Biochemist: A tyrosine sits just after a pair of prolines in a target loop, beside a helix with exposed leucines. What protein is this?

Structural biologist: It is the UPF0102 protein SAMN05660691_03368, from Gammaproteobacteria, possibly just one domain of it. The designs against it are helical minibinders of 89 residues. All structures and effects here are computed, and none is confirmed by experiment.

Biochemist: The target sequence is: MNKLGQLYEQLALAYLQRQGLQLVQQNYQCKAGEIDLVMRDSTTLVFVEVKYRASSAFGGAIAAVTAAKQQKLLRASRWYLQQHKLSDTACRLDVLAIEGQPPYQYQWIKNAITQ

The starting binder is: SEETKKNKKAAEKITAGVKITLLELIPLAYLEKIPNAEEKAMKIMAEIQKETMKKVKEKGNPQLYAMVKRRLGKLMVEIAKLIKFIMSD

Folding the sequences together gives this model.
């Protein structure tokens, strides 16, 4: 991950914490893939993909996450749930896009990736 | 207590808002190649901390004030480390 990528992940974390979510884990890695942020929204476990875009000219935040990446995130989230014995826990996959230059635009798409 | 839980959440939200502001300074200070950028950034961070603590003090909640003061102190250290990391080779 480049050094600006770490900046964008910290911005995303702060943005979500300001919205009231609690951090569970950063940069989870498993054989199936990786998850940028694992958060909790009340009783719901939230897996977050963080994206930076210099411009939002086409397709919005969800278009920035390819179908292949979406499948990796779904598999990694299942690995996380199994590993932590949380298979019965409500969960969702969100995308948070950070766009432009400071002050950044934030696009938070809840439940953006579904099976 | 319920008041303590509410104050903890409020402190977390306030601190997260300050964190966004501080993190957004990094590209501005360093992409423009401003002379003495680190010194200037530290001065701006101190002013933001001072203004934040003034606004929190006006709420008249000593527990919240103490929680925010502690969290902002830790945040300033964390942001300084991140600045050093991003600007390193």
């Amino acid at each position: 991950m480049n050094k600006l990528g770490q900046l964008y992940e910290q911005l995303a974390l702060a943005y979500l914490q300001r919205q009231g979510l609690q951090l569970v884990q950063q940069n989870y890695q498993c054989k199936a893939g990786e998850i940028d942020l694992v958060m909790r929204d009340s009783t719901t476990l939230v897996f977050v993909e963080v994206k930076y875009r210099a411009s939002s000219a086409f397709g919005g935040a969800i278009a920035a996450v390819t179908a292949a990446k979406q499948q990796k995130l779904l598999r990694a989230s299942r690995w996380y749930l199994q590993q932590h014995k949380l298979s019965d826990t409500a969960c969702r996959l969100d995308v948070l896009a950070i766009e432009g230059q400071p002050p950044y635009q934030y696009q938070w798409i809840k439940n953006a990736i579904t099976q | 207590s319920e008041e303590t839980k509410k104050n903890k959440k409020a402190a977390e939200k306030i601190t997260a808002g300050v964190k966004i502001t501080l993190l957004e300074l990094i590209p501005l200070a360093y992409l423009e190649k401003i002379p003495n950028a680190e010194e200037k950034a530290m001065k701006i961070m101190a002013e933001i901390q001072k203004e934040t603590m003034k606004k929190v003090k006006e709420k008249g909640n000593p527990q919240l004030y103490a929680m925010v003061k502690r969290r902002l102190g830790k945040l300033m250290v964390e942001i300084a480390k991140l600045i050093k990391f991003i600007m390193s080779d």

What happens when binder isoleucine 20 goes to phenylalanine?

Structural biologist: Predicted binding is much weaker. Ile20, on the binder's first helix, rests against target Ala14 and Tyr15, and with phenylalanine the binder cannot be placed reliably. The ring is probably too bulky for that spot.

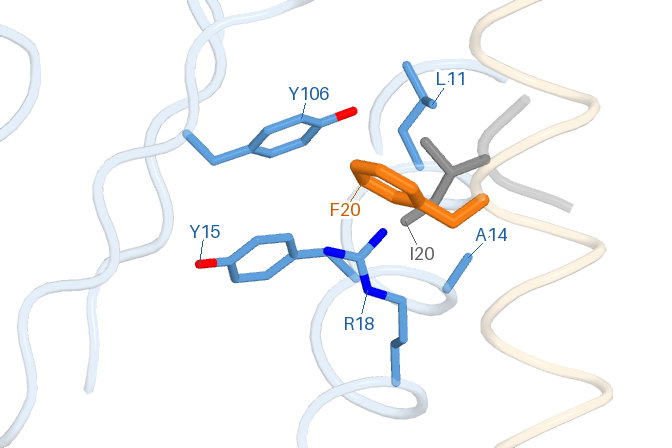
Isoleucine 20 to phenylalanine near target Ala14 and Tyr15, with the old side chain gray, the new one orange and target residues blue. Here and below, any dashes link polar atoms that lie close in one sampled model; the text follows the consensus of the predictions, so the two can differ.

Biochemist: And isoleucine 86 to valine, in the third helix?

Structural biologist: That is predicted to be harmful. Ile86 only grazes target Lys3 and Leu7. Valine gains a backbone hydrogen bond to Lys3, but binder Phe85 and Ser88 lose hydrogen bonds to that lysine, and binder Pro27 leaves target Pro102. The binder may sit slightly differently.

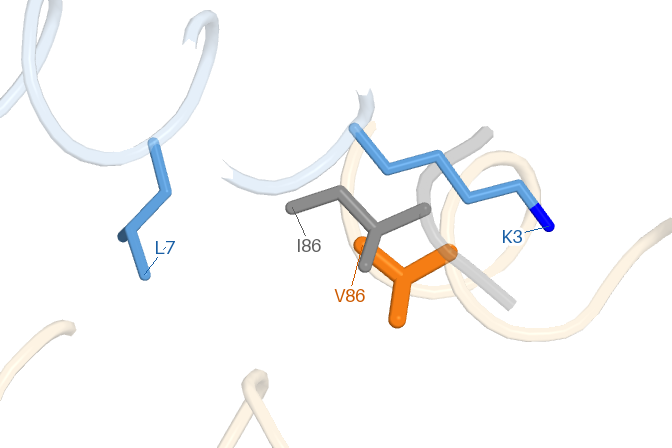
Isoleucine 86 to valine, beside target Lys3 and Leu7.

Biochemist: What about leucine 23 to lysine with glutamate 24 to aspartate?

Structural biologist: Predicted binding is far weaker, with no dependable docking. In the first helix, Leu23 covers target Leu7, Gln10 and Leu11, while Glu24 lies against target Pro103 and Tyr104 and hydrogen-bonds to the Tyr104 backbone and Tyr106. Lysine brings charge to a greasy patch and aspartate has less reach, so either could be responsible.

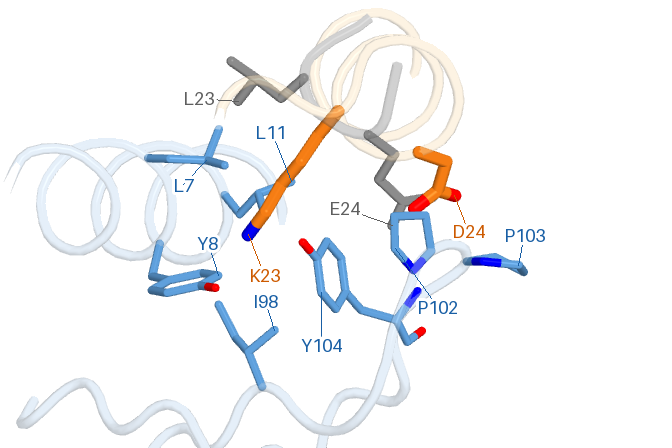
Leucine 23 to lysine and glutamate 24 to aspartate, overlaid on the earlier pose near target Leu7, Leu11 and Tyr104.

Biochemist: Lysine 13 to aspartate with glutamate 24 to alanine?

Structural biologist: This pair is predicted to be very harmful, and no trustworthy complex emerges. Lys13, earlier in the same helix, leans on target Arg18. Aspartate shortens that side chain and reverses its charge, while alanine cannot make Glu24's hydrogen bonds. Their effects can't be separated.

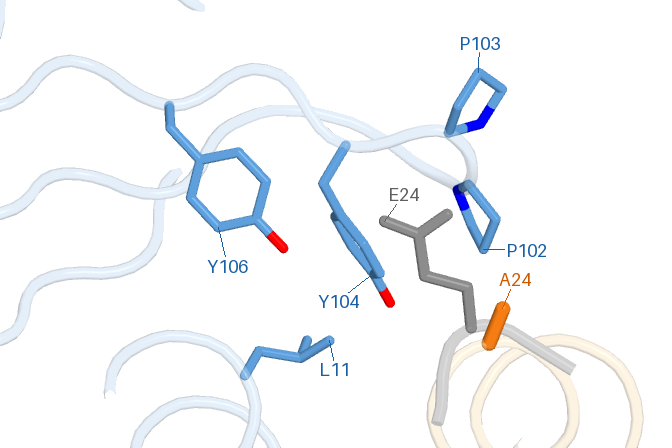
Glutamate 24 to alanine, facing target Pro103, Tyr104 and Tyr106.

Biochemist: How does glutamate 12 to glutamine fare?

Structural biologist: Predicted binding is stronger, and this design becomes the incumbent, the best so far. Glu12, in the first helix, has no lasting target contact. Glutamine lies against target Gln17 and hydrogen-bonds to Gln22 and the backbones of Gln17 and Leu21. An amide can donate hydrogen bonds to backbone carbonyls, which a carboxylate cannot, and that likely explains the gain. Elsewhere, binder Asp89 gains a backbone hydrogen bond to target Lys3, and binder Leu82 eases off target Gln6.

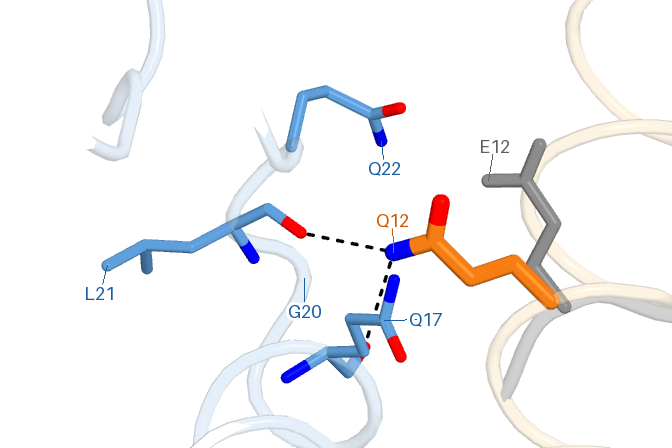
Glutamate 12 to glutamine, beside target Gln17, Leu21 and Gln22.

Biochemist: With Gln12 carried forward, what does isoleucine 20 to aspartate do?

Structural biologist: It makes predicted binding much weaker and the binder's placement uncertain. The incumbent's Ile20 nestles among target Ala14, Tyr15 and Arg18. Even with an arginine nearby, burying a carboxylate is probably costly. Taken with phenylalanine, this suggests that both size and nonpolar character matter here.

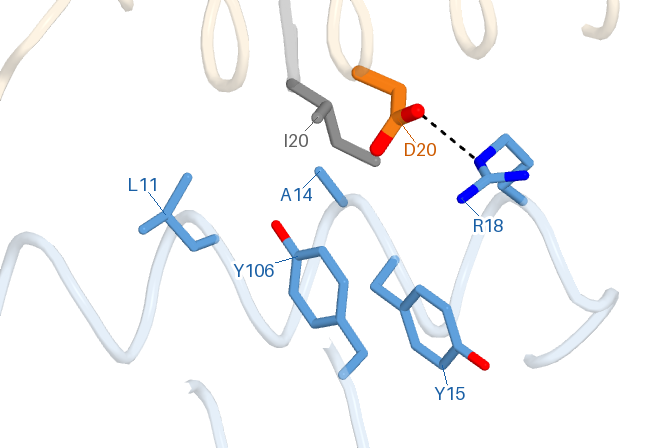
Isoleucine 20 to aspartate, among target Ala14, Tyr15 and Arg18.

Biochemist: Leucine 23 to phenylalanine with aspartate 89 to arginine?

Structural biologist: Together they are predicted to be very harmful, leaving no credible binding mode. The ring may crowd target Leu7, Gln10 and Leu11, where leucine fits. Arginine at the binder's tail also puts positive charge near target Lys3, so the ring can't take all the blame.

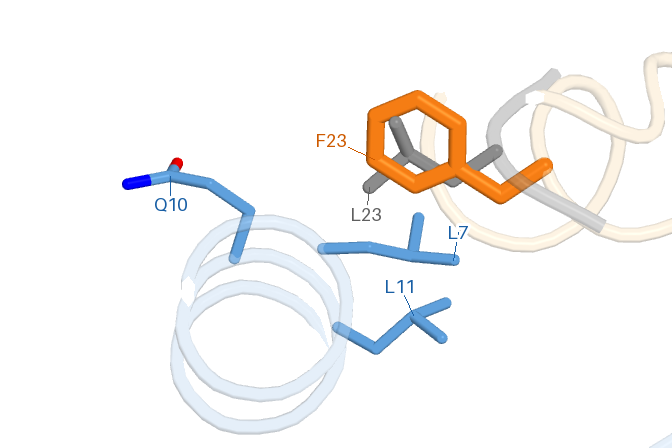
Leucine 23 to phenylalanine, overlaid on the earlier pose by target Leu7, Gln10 and Leu11.

Biochemist: Alanine 16 to lysine with leucine 82 to isoleucine?

Structural biologist: Predicted binding is far weaker. Ala16, in the first helix, tucks against target Ala14, Gln17 and Arg18, whereas lysine keeps only Arg18. Binder Gln12 also loses its hold on target Gln17 and Leu21, although binder Tyr30 reaches target Leu4. Position 82, in the third helix, skims the target with either side chain. I suspect the long lysine pries the helices apart, but it isn't tested alone.

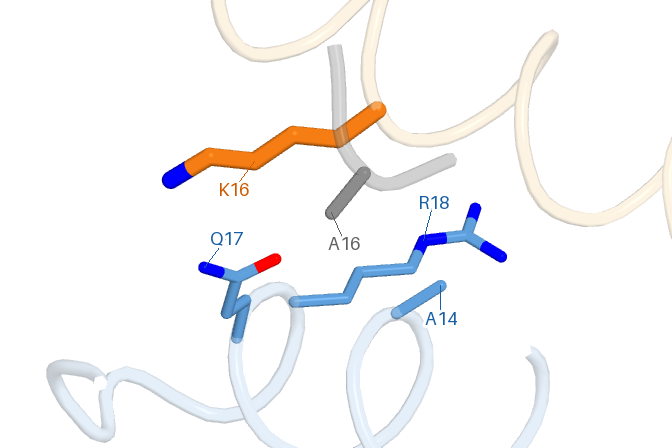
Alanine 16 to lysine, opposite target Ala14, Gln17 and Arg18.

Biochemist: And leucine 82 to threonine by itself?

Structural biologist: That is predicted to be harmless, with no gain to displace the incumbent. Leu82 brushes target Gln6 and Gln10, threonine makes no steady contact, and binder Asp89 loses its backbone bond to target Lys3. Those contacts seem to contribute little.

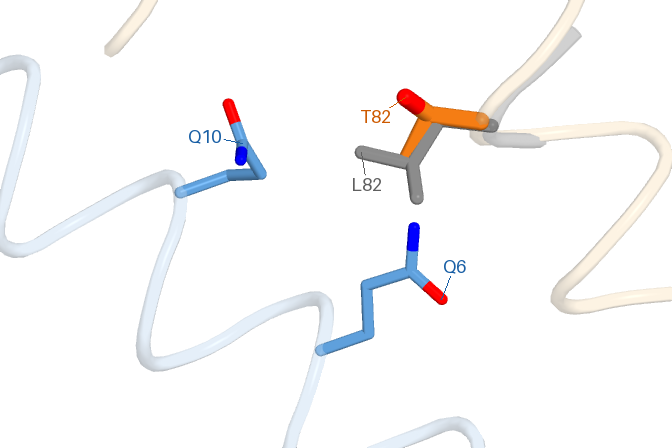
Leucine 82 to threonine, near target Gln6 and Gln10.

Biochemist: What comes of glutamate 24 to tyrosine?

Structural biologist: Weaker predicted binding. The ring touches target Leu11, Pro102, Pro103 and Tyr104, but gives up glutamate's hydrogen bonds to the Tyr104 backbone and Tyr106. Binder Ile20 also loses target Tyr15, and Asp89 its bond to target Lys3. Broader packing apparently doesn't repay the lost polar pairing.

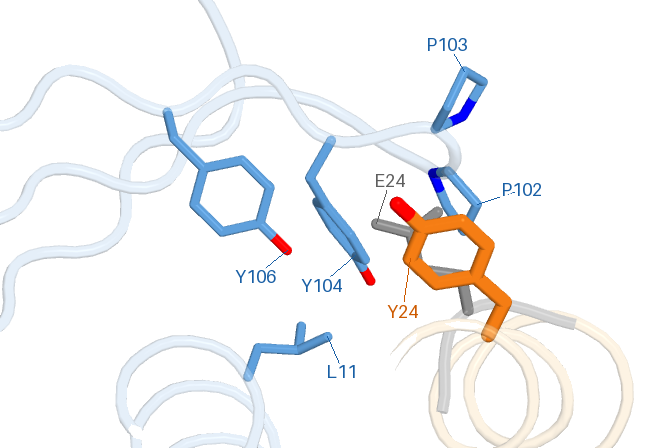
Glutamate 24 to tyrosine, with target Leu11, Pro102, Pro103, Tyr104 and Tyr106.

Biochemist: Glutamine 12 to asparagine with serine 88 to tyrosine?

Structural biologist: The combination is predicted to be harmful. Asparagine, one carbon shorter, keeps none of glutamine's contacts with target Gln17, Leu21 and Gln22. In the binder's tail, tyrosine retains the backbone bond to target Lys3 but not serine's side-chain bond. Binder Ala16 and Asp89 lose contacts too. The amide's reach plausibly matters, though either mutation could contribute.

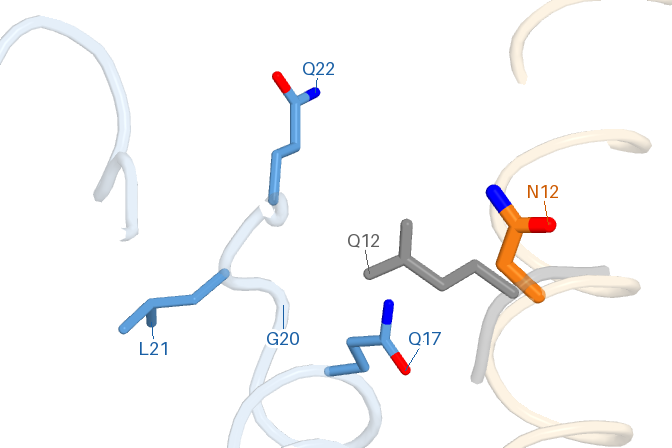
Glutamine 12 to asparagine, beside target Gln17, Leu21 and Gln22.

Biochemist: Phenylalanine 85 to alanine?

Structural biologist: Predicted binding is essentially unchanged, and the incumbent stays. Phe85, in the third helix, lies over target Lys3 and Gln6. Alanine hardly reaches Lys3, and binder Ser88 and Asp89 lose hydrogen bonds to it. A ring resting on flexible polar side chains may be worth little.

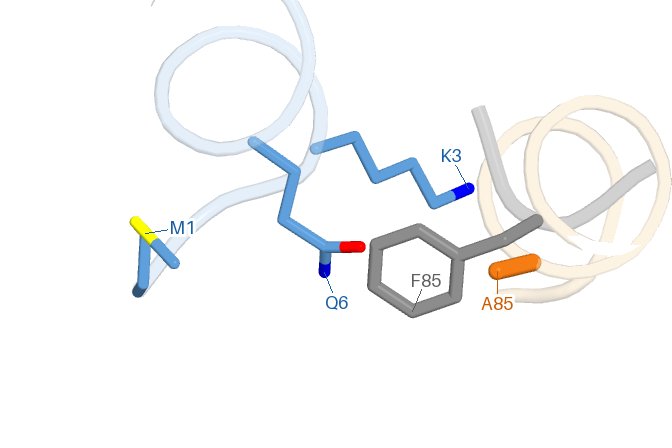
Phenylalanine 85 to alanine, near target Lys3 and Gln6.

Biochemist: Lysine 13 to leucine?

Structural biologist: It is predicted to be harmless, but no improvement. Leucine leans on target Arg18 as lysine does, and only binder Asp89's backbone bond to target Lys3 goes. The contact probably uses the hydrocarbon part of the side chain, without needing its charge.

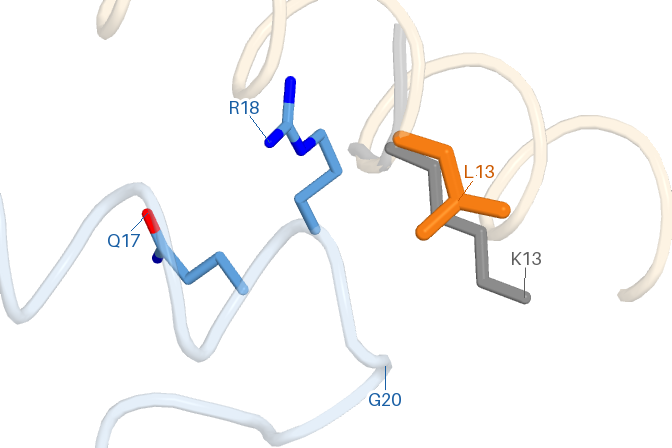
Lysine 13 to leucine, next to target Gln17 and Arg18.

Biochemist: Leucine 23 to tryptophan with isoleucine 86 to valine?

Structural biologist: Predicted binding is much weaker, and the complex loses any well-defined arrangement. Val86 alone is a milder setback in the starting binder, so tryptophan probably adds damage by overfilling Leu23's place against target Leu7, Gln10 and Leu11.

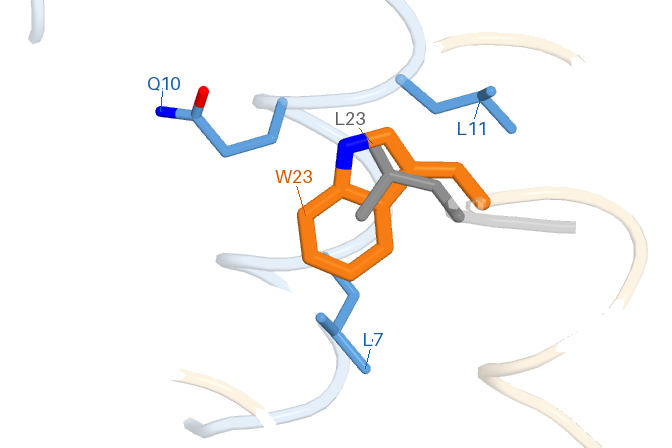
Leucine 23 to tryptophan, against target Leu7, Gln10 and Leu11.

Biochemist: What about lysine 19 to methionine?

Structural biologist: This mutation is predicted to be harmful. In the first helix, methionine preserves lysine's packing against target Gln10 and Ala14 but lacks the amine that hydrogen-bonds to Gln10. That bond seems to matter. Far away, binder Asp89 trades its backbone bond to target Lys3 for a salt bridge.

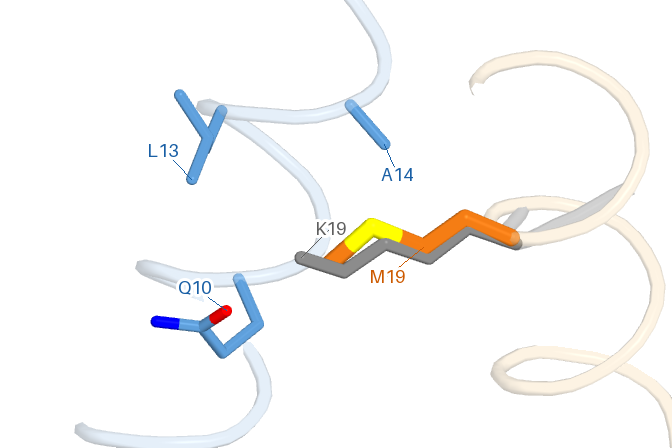
Lysine 19 to methionine, beside target Gln10 and Ala14.

Biochemist: Proline 27 to leucine with leucine 28 to arginine?

Structural biologist: Predicted binding is stronger, making this the new incumbent. Late in the first helix, Pro27 touches only target Leu7, while leucine reaches Leu7, Tyr8 and Tyr104. Leu28 merely grazes target Pro102, while arginine lies along it and hydrogen-bonds to its backbone. Filling a nonpolar hollow and pairing with an exposed carbonyl could both help, so neither gets sole credit.

Nearby contacts shift as well. Binder Ile20 and Glu24 gain target Leu11, and binder Tyr30 gains target Leu4. Binder Ala16 loses target Ala14, binder Leu23 loses target Leu7, and Glu24 gives up its bond to the target's Tyr104 backbone.

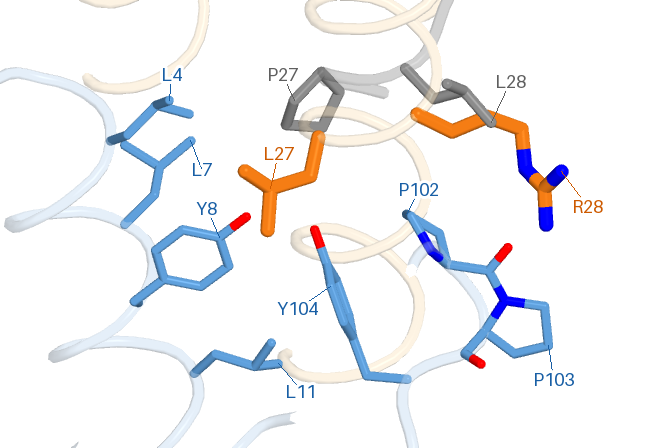
Proline 27 to leucine and leucine 28 to arginine, near target Leu7, Tyr8, Pro102 and Tyr104.

Biochemist: Keeping Gln12, Leu27 and Arg28, what does phenylalanine 85 to tyrosine do?

Structural biologist: It leaves predicted binding about the same, so it isn't kept. Tyrosine holds on to target Lys3 and replaces packing against Gln6 with a hydrogen bond, while binder Asp89 loses the salt bridge it makes to Lys3 in the incumbent. Like alanine, it suggests a tolerant position.

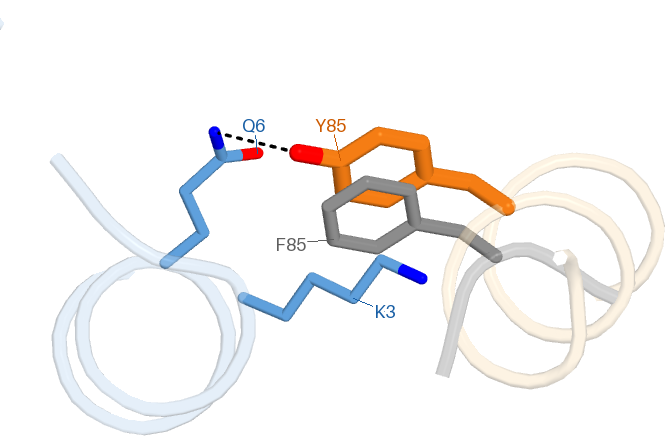
Phenylalanine 85 to tyrosine, beside target Lys3 and Gln6.

Biochemist: Glutamate 24 to tyrosine with serine 88 to tyrosine?

Structural biologist: That is predicted to be very harmful, with no convincing fit to the target. The mutations remove the side chains through which Glu24 bonds to target Tyr106 and Ser88 to target Lys3. Tyr24 alone weakens predicted binding in the previous incumbent, but the larger drop here might reflect Tyr88 or crowding beside binder Leu27 and Arg28.

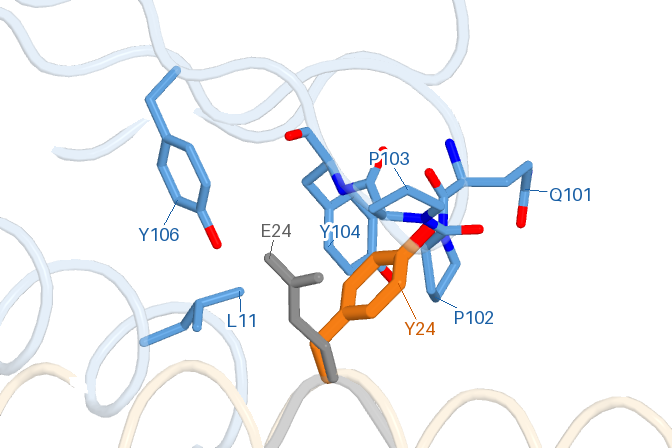
Glutamate 24 to tyrosine, overlaid on the earlier pose near target Leu11, Tyr104 and Tyr106.

Biochemist: And isoleucine 86 to proline?

Structural biologist: It is predicted to be harmless, and the incumbent stands. Ile86 now rests against target Lys3 and Leu7, and proline lets go of both. Binder Phe85 loses its packing and Ser88 its hydrogen bond. The contacts don't explain why this is tolerated when valine, in the starting binder, is not.

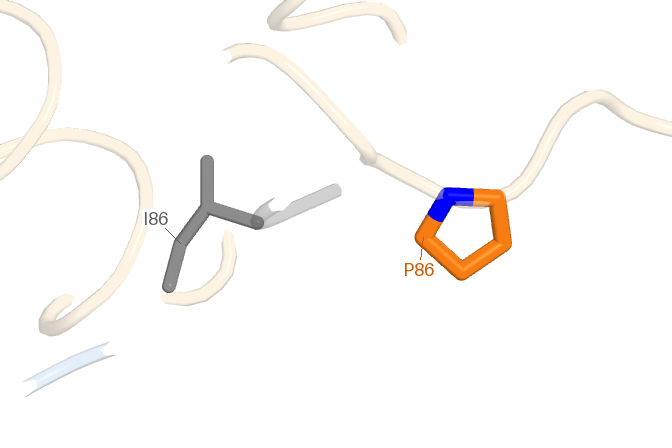
Isoleucine 86 to proline, with the old binder overlaid on the new pose and no target residue close enough to draw.

Biochemist: Which design is best overall?

Structural biologist: The one combining glutamate 12 to glutamine, proline 27 to leucine and leucine 28 to arginine. Its predicted binding is much stronger than the starting binder's, and its interface is modelled with confidence.

Its sequence is: SEETKKNKKAAQKITAGVKITLLELILRAYLEKIPNAEEKAMKIMAEIQKETMKKVKEKGNPQLYAMVKRRLGKLMVEIAKLIKFIMSD

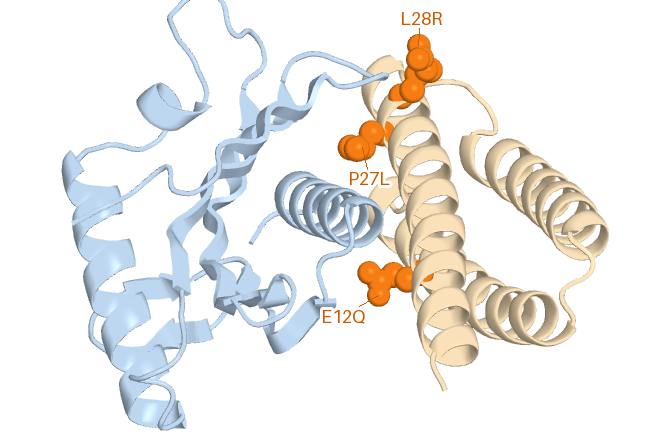
The whole final complex, with the target pale blue, the binder pale orange and the side chains that differ from the start as orange spheres.

Biochemist: So what does this target want from a binder?

Structural biologist: The predictions favor an interface carried by the binder's first helix, with a medium-sized aliphatic center. Ile20 and Leu23 cover the target helix around Leu11, Leu27 reaches target Leu7, Tyr8 and Tyr104, and small Ala16 appears to allow a close approach.

Around that center they favor long polar side chains: Gln12 for the target's Gln17 and Leu21 backbones and Gln22, Lys19 for target Gln10, Glu24 for target Tyr106, and Arg28 for the target's Pro102 backbone. Leu27 and Arg28 are supported only as a pair. Binder positions 13, 82 and 85 look more forgiving, and 86 gives mixed results.

The predictions argue against an aromatic ring or an acid at binder position 20, methionine at 19 and tyrosine at 24. With less certainty, because these mutations come paired with others, they also disfavor bulk or charge at 16 and 23 and shorter side chains at 12 and 24.